# A nanobody against a Devosia plasmid stabilization protein

The starting design is a nanobody (VHH) that rests all three of its binding loops on a largely helical face of a plasmid stabilization protein from Devosia.

Target sequence: MRVHWTNRASLDLVRLEEFLSGKSQQVAARVVQALISAPNRLLEYPRAGERIEDTGEVELRRLFVDTYEIQYEVLPDQIRVARVFHMREER

Starting nanobody: EVQLVESGGGLVQPGGSLRLSCVGSGRTSDILFTGWYRQAPGQEPEFLARIFRLGSILYADSVKGRFTISRDLAKSTVYLQMDYLKPEDTAVYYCNAVILFGLEGAWGQGTQVTVSS

This is the structural model for those sequences.
């Protein structure tokens, strides 16, 4: 089992880095690093995040990292990171 | 699809300086970040510094103030300037990049830095 980042989730990281670096480059770097690293625990505990019940076909969950939300899918052979949001962002 | 080659290692006296280069080739425009790690014999790899696509920089506390990461985008090159070198800095230094879209990693082969009188 491995972690896979969708193109959309990767672009979410770029957007968050852009926003945070306007405030502090050090904060931006630390937060983006933490977000990239956080899904690795899901390899051992795939269902640590809260289930999102709206999608039926795919087991979608959300993991909270400080003030950020990582939305991910649990698939037979991978954890697929779908989106990353700051908790105050419009979805 | 991204290849990295480090250079600039060598023998230097304590208190000296050295500048490492990491030259990228291939699809370097897709890099999310490039950074430096080091590994001394018998030790775990140690993160040193990272520069992100948009210019944000992260340093490990152990090298903050002595090491400076920078880049030249036109040359697809990332640099590590190492000042006030100590014998403890002796290690093989590795360049690493993580590719945007999929976040797959690429690594160079490493360059030896030896700090000794």
């Amino acid at each position: 089992m491995r972690v896979h980042w969708t193109n959309r989730a990767s672009l979410d990281l770029v957007r968050l880095e852009e926003f945070l670096s306007g405030k502090s480059q050090q904060v931006a770097a630390r937060v983006v690093q933490a977000l990239i690293s956080a899904p690795n625990r899901l390899l051992e505990y795939p269902r640590a995040g809260e289930r999102i019940e709206d999608t039926g076909e795919v087991e979608l969950r959300r993991l909270f990292v400080d003030t950020y939300e990582i939305q991910y899918e649990v698939l037979p052979d991978q954890i697929r990171v779908a989106r990353v949001f700051h908790m105050r962002e419009e979805r | 699809e991204v290849q990295l080659v480090e250079s600039g290692g060598g023998l230097v006296q304590p208190g000296g300086s050295l500048r490492l280069s990491c030259v990228g080739s291939g699809r370097t425009s897709d890099i999310l970040f490039t950074g430096w790690y080091r590994q001394a014999p018998g030790q775990e790899p140690e993160f040193l510094a990272r520069i992100f696509r948009l210019g944000s920089i992260l340093y490990a506390d152990s090298v903050k103030g002595r090491f400076t990461i920078s880049r030249d985008l036109a040359k697809s090159t990332v640099y590590l300037q190492m000042d006030y070198l100590k014998p403890e800095d002796t290690a093989v230094y590795y360049c690493n990049a993580v590719i945007l879209f999929g976040l797959e990693g690429a690594w160079g082969q490493g360059t030896q830095v030896t700090v000794s009188s």

Numbering runs sequentially along each chain and follows no antibody scheme. In CDR1, F33 lies against target I36. CDR2 spans the target's helices with F52, L54, S56 and L58, while R50 hydrogen-bonds to target Q33. In CDR3, L100 and F101 cover target N7, S10, L11 and V14, and L103 reaches target W5, on a strand.

All structures here are computed, and each reported effect comes from a prediction model's rating of the interface, with nothing measured. Every candidate is made from the running best and compared with it. Substitutions are always in the binder.

## CDR2 and CDR3 on the helices and strand

The first candidate carries L58Y, at a CDR2 leucine that leans on target Q33. It ranks about level with the start, which remains the running best. Tyrosine keeps the Q33 contact, and small adjustments elsewhere, including binder R53 meeting target V14, bring no net benefit. There appears to be room for a ring here.

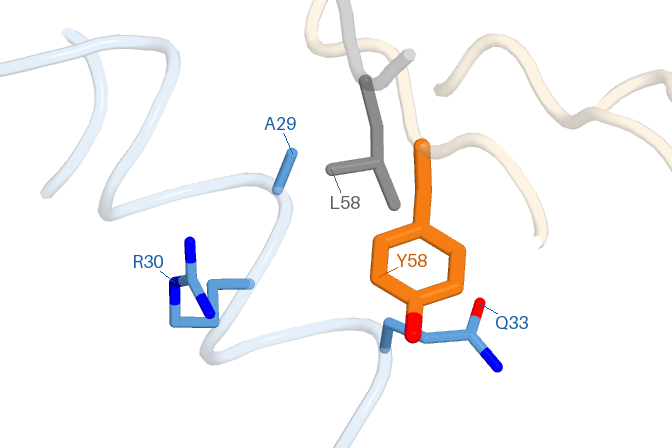
L58Y beside target A29, R30 and Q33, with the old side chain in gray, the new one in orange and target residues in blue. These views use one predicted model apiece and draw its polar contacts as dashes; a bond that most other predictions lack is treated as absent in the text.

G55D+G102R puts charges on two glycines: G55 in CDR2 grazes target Q25, and G102 in CDR3 grazes target W5 and S10. The pair is predicted to bind more weakly and is dropped. The model finds no reliable placement for it. A long, positive arginine may suit the strand poorly, but the aspartate could equally be responsible.

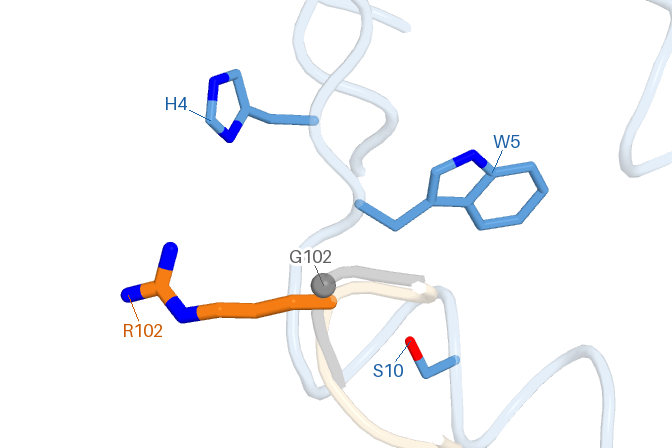
G102R near target H4, W5 and S10.

L103F enlarges the CDR3 leucine that sits against target W5 and I36. The modelled interaction gets weaker, so leucine stays. With no trustworthy pose to inspect, the reason is an inference: a rigid ring may not fit the space between strand and helix, even though it is hydrophobic.

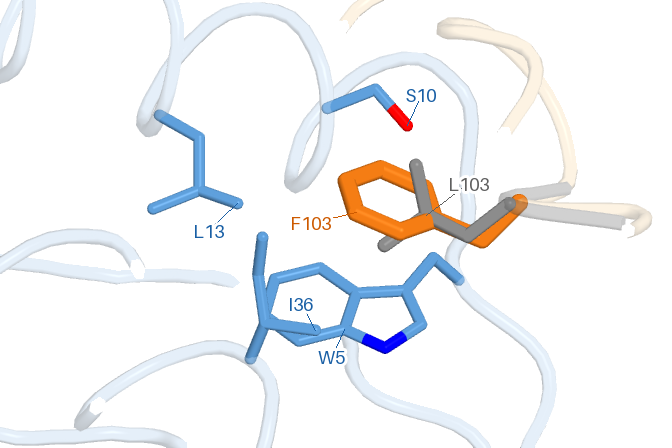
L103F among target W5, S10, L13 and I36.

G55I+L103I places isoleucine both at the glycine near target Q25 and at the leucine touching target W5 and I36. This candidate ranks lower and is set aside. Its binding position is uncertain. Isoleucine matches leucine in size but branches closer to the backbone, which could spoil the fit at 103, though the two substitutions cannot be separated.

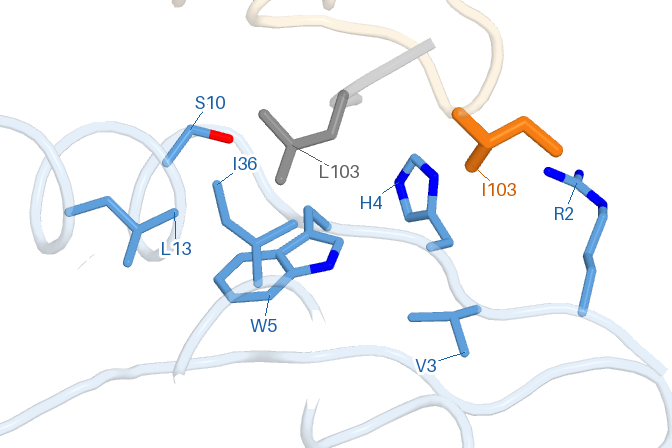
L103I, laid onto the earlier design's pose, near target W5, S10, L13 and I36.

## CDR1 and CDR2 across the helical face

F52K replaces the CDR2 ring that covers target E17, A29 and V32. By the model, the candidate is less likely to bind, and F52 is retained. No convincing complex emerges. Lysine could in principle pair with E17, but it probably makes a poor cover for the nonpolar A29 and V32.

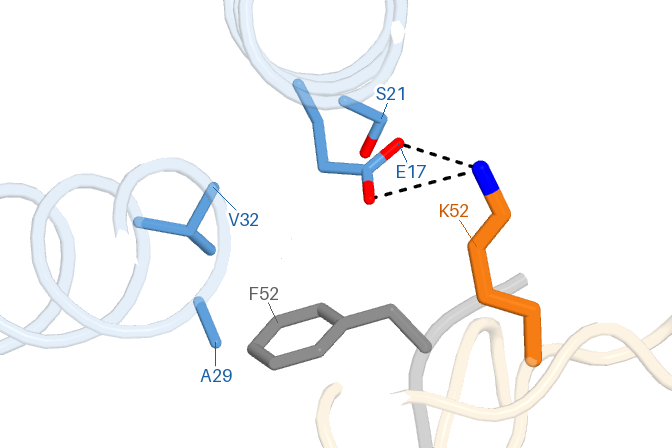
F52K with target E17, S21, A29 and V32.

L32F alters a CDR1 leucine that only just reaches target V14 and I36. It is predicted to bind more tightly and becomes the running best. The phenylalanine settles against target L13, V14, V32 and I36, a hydrophobic patch shared between the helices. The larger side chain likely fills space that leucine leaves open, shielding nonpolar surface from water.

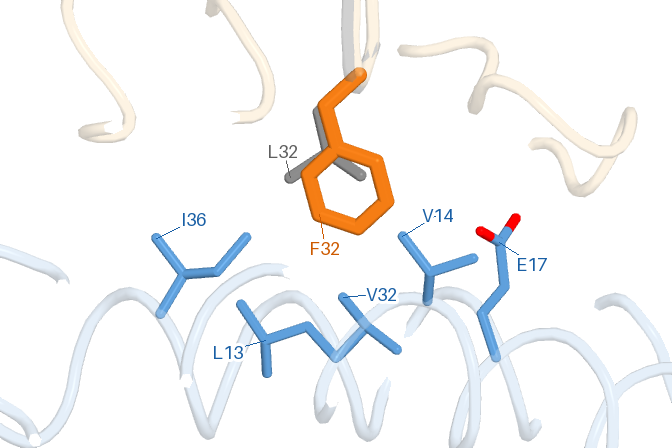
L32F against target L13, V14, E17, V32 and I36.

F52Y+L54N adds a hydroxyl to the ring over target E17, A29 and V32, and puts an amide in place of the leucine on target E17 and E18. The result is a predicted loss, and the pair is not kept. Y52 preserves the ring's contacts and hydrogen-bonds to the backbone of target A29, while N54 bonds to target E17 and S21. These contacts do not explain the loss, and they show that extra hydrogen bonds need not improve a design.

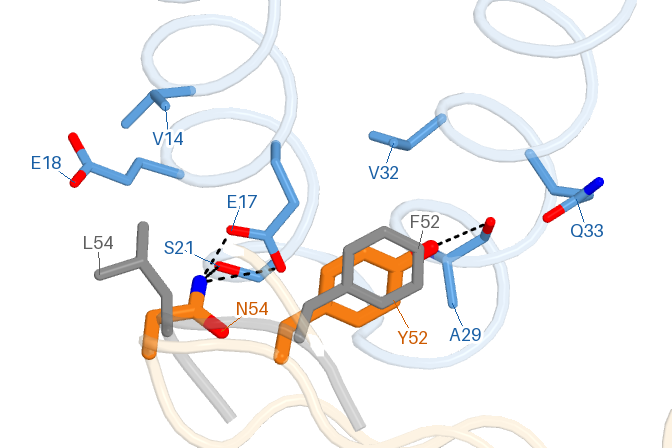
F52Y+L54N amid target E17, E18, S21, A29, V32 and Q33.

S56R lengthens a serine that, in the running best, hydrogen-bonds to target E17 and nestles against target Q25 and A29. The candidate ranks far lower and is discarded. The model cannot place it with confidence. Although arginine complements the charge of E17, it is probably too bulky for a spot where serine lies so close to the helix.

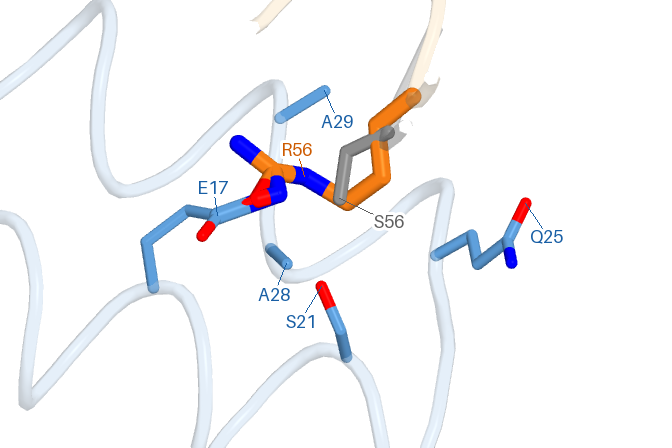
S56R near target E17, S21, Q25 and A29.

L58K introduces a positive charge where leucine now contacts target R30 and Q33. Predicted binding becomes much weaker, and L58 stays. The complex has no dependable pose, but repulsion from R30 is a plausible cause. That would fit the earlier tolerance of an uncharged tyrosine here.

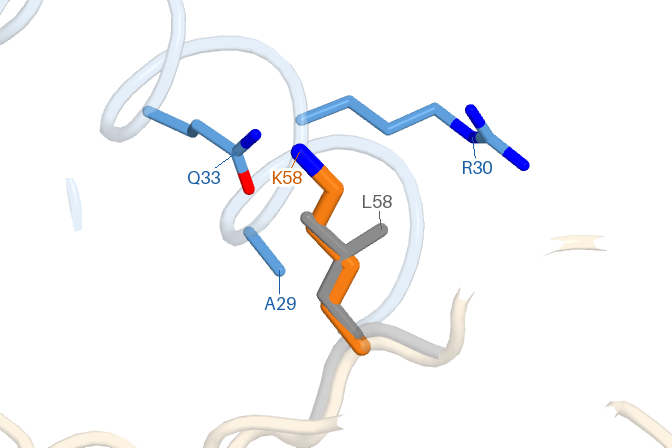
L58K, laid onto the earlier design's pose, beside target A29, R30 and Q33.

## The rim of CDR3

E104R reverses the charge of a residue with no lasting contact to the target. The modelled interaction is essentially unchanged, as is the running best. Arginine forms no stable contact either, which suggests that charge matters little this far from the target surface.

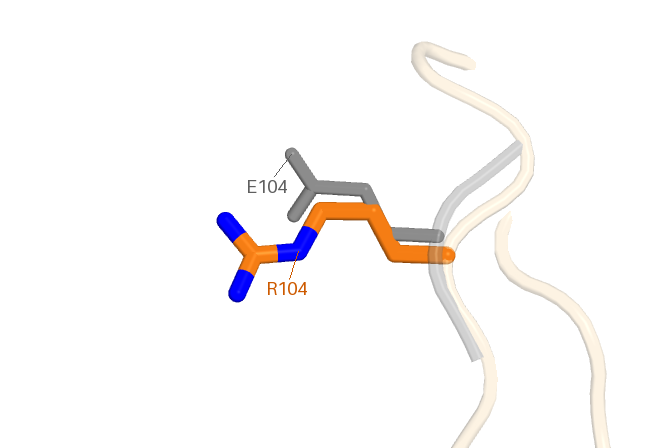
E104R, with no target residue close enough to be drawn.

## The CDR2 turn around target E17 and Q25

L54S shrinks the leucine lying on target E17 and E18. The modelled interaction gets stronger, and S54 joins F32 in the running best. Serine hydrogen-bonds to E17, and the interface shifts: binder F32 also meets E17, L58 moves from target Q33 to A29, and L100 lets go of target S10. A small hydroxyl plausibly suits this acidic surface better than a hydrocarbon does. N54 also bonded to E17 in a candidate that lost ground, so size or the accompanying F52Y may account for the difference.

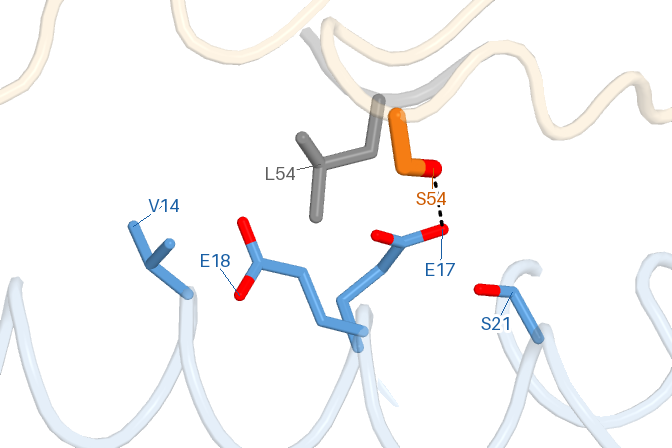
L54S with target V14, E17, E18 and S21.

F52E+G55P exchanges the ring on target E17, A29 and V32 for an acid, and the glycine skimming target Q25 for proline. The model rates this candidate far less likely to bind, and it goes no further. It yields no credible pose. Glutamate would remove nonpolar cover and face the like charge of E17, while proline could distort the turn. Either or both may be at fault.

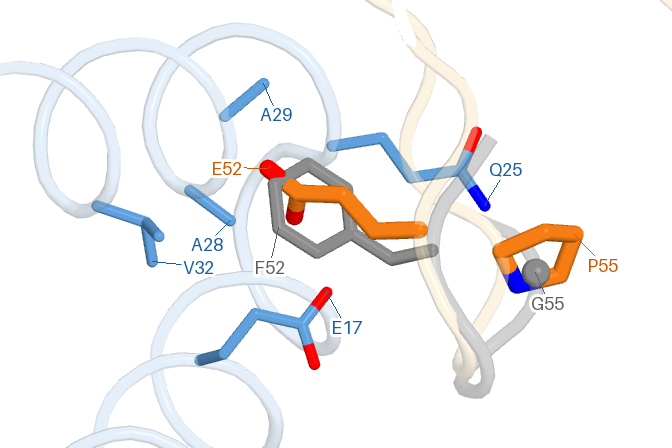
F52E+G55P near target E17, Q25, A29 and V32.

G55E changes only that glycine at the fringe of target Q25. It ranks about the same, so glycine is kept. The glutamate likewise makes only glancing contact with Q25. Position 55 can evidently accept a side chain and a negative charge, which hints that the partner substitutions mattered in the earlier pairs, although aspartate, isoleucine and proline constrain a backbone differently.

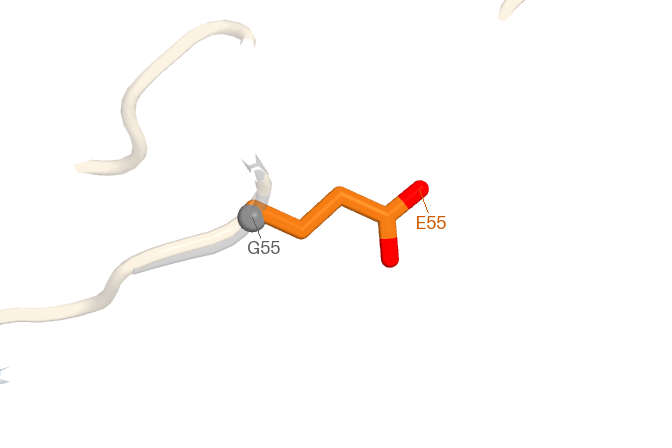
G55E, with no target residue close enough to be drawn.

## Packing around target I36 and A29

L103V shortens the leucine against target W5 and I36. This gives a predicted loss, and leucine is again retained. Valine touches the same residues, but presumably less snugly. Together with the phenylalanine and isoleucine candidates, it suggests that the site selects for leucine's reach and shape as well as for hydrophobicity.

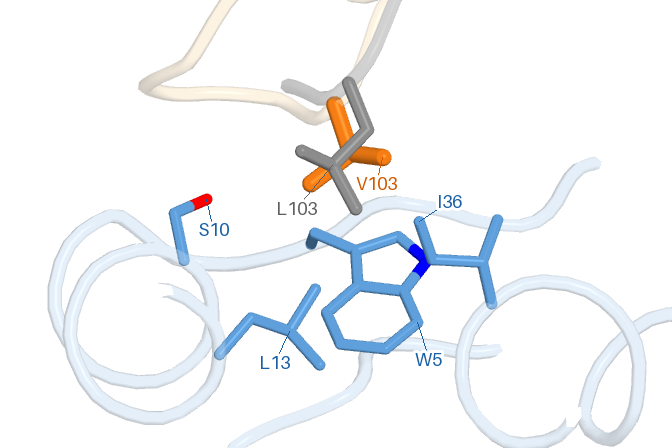
L103V among target W5, S10, L13 and I36.

F52Y+L58Y puts tyrosine at the ring covering target E17, A29 and V32 and at the leucine now resting on A29. The candidate ranks higher, and both substitutions are carried forward. Y52 stays on E17 and A29, leaves V32 and hydrogen-bonds to target Q33, while Y58 lies along target Q26 and A29. Binder R50, R53 and L100 pick up target Q33, V14 and S10, respectively. Each tyrosine has appeared before without a predicted gain, so the benefit may depend on their pairing or on the surrounding residues, such as S54.

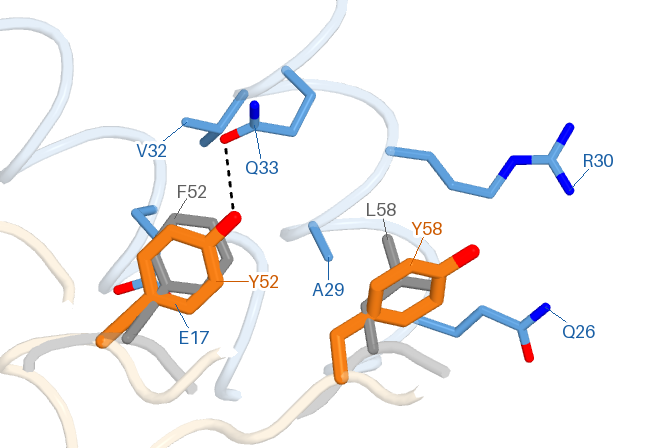
F52Y+L58Y with target E17, Q26, A29, R30, V32 and Q33.

F32L restores the original leucine where phenylalanine now contacts target L13, V14, E17 and V32. The candidate is predicted to bind far more weakly, so F32 stays. Leucine again scarcely reaches target V14 and I36, and two distant hydrogen bonds disappear: binder Y52 to target Q33, and the backbone of binder G102 to target S10. This single substitution confirms the ring's importance in the model and suggests that it helps seat the other loops.

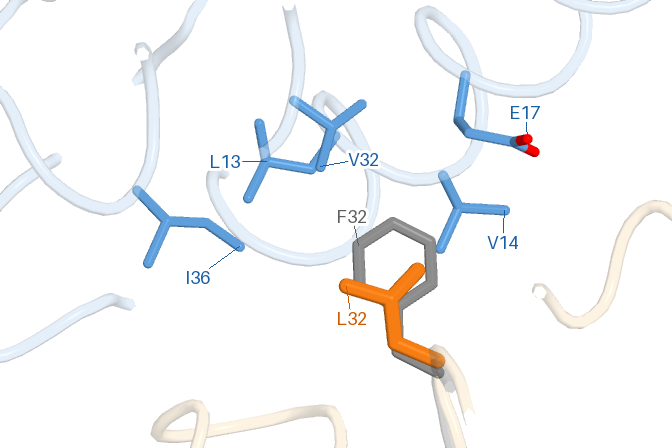
F32L against target L13, V14, E17, V32 and I36.

## CDR3 along the target strand

F101N+G102D changes a phenylalanine lying on target N7 and L11, and a glycine whose backbone now hydrogen-bonds to target S10 and the backbone of W5. By the model, this candidate is more likely to bind, and it becomes the running best. N101 only brushes target W5, N7 and S10. D102 keeps the backbone pairing with W5 and adds a further hydrogen bond to that backbone, a salt bridge to target R2, and both packing and a hydrogen bond with target H4.

An acid seems well matched to this basic strand, which would also fit the poor showing of the pair containing G102R. The contacts point to D102, but neither substitution is tested alone.

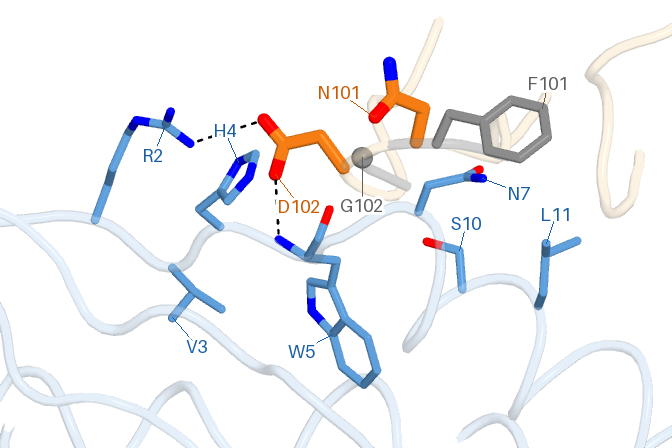
F101N+G102D beside target R2, H4, W5, N7, S10 and L11.

## What the target asks of a binder

The best design overall carries L32F+F52Y+L54S+L58Y+F101N+G102D. It ranks far higher than the start, and its predicted interface is confident.

Final nanobody: EVQLVESGGGLVQPGGSLRLSCVGSGRTSDIFFTGWYRQAPGQEPEFLARIYRSGSIYYADSVKGRFTISRDLAKSTVYLQMDYLKPEDTAVYYCNAVILNDLEGAWGQGTQVTVSS

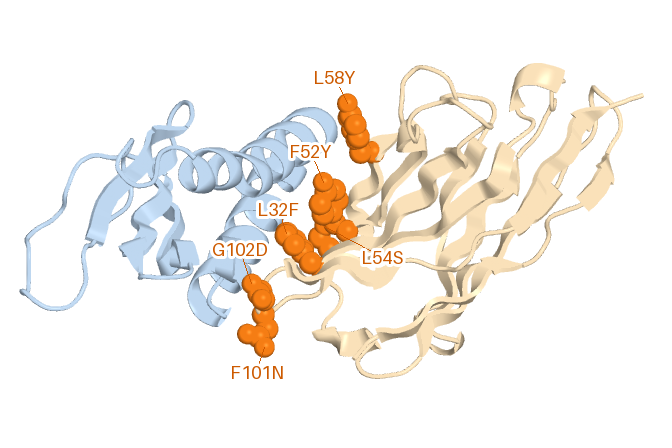
The whole final complex, with the target in pale blue, the binder in pale orange and the side chains that differ from the start as orange spheres.

The predictions favor a closely fitted hydrophobic center. The clearest requirement is a large ring at binder position 32, over target L13, V14 and V32. Leucine is preferred at 103, against target W5 and I36, while the unchanged F33 and L100 cover target I36 and V14. Position 52 does best as an aromatic residue over target A29, with tyrosines at 52 and 58 favored together in the later design.

Around that center, the model prefers polar groups matched to their neighbors: serines at binder positions 54 and 56 to hydrogen-bond with target E17, and aspartate at 102, in company with N101, to engage target R2, H4 and W5. Binder positions 55 and 104 each accept a charged replacement with little predicted effect.

The predictions argue against charge at binder position 52, a bulky arginine at 56, a lysine at 58 near target R30, a smaller side chain at 32, and either enlarging or shortening the leucine at 103.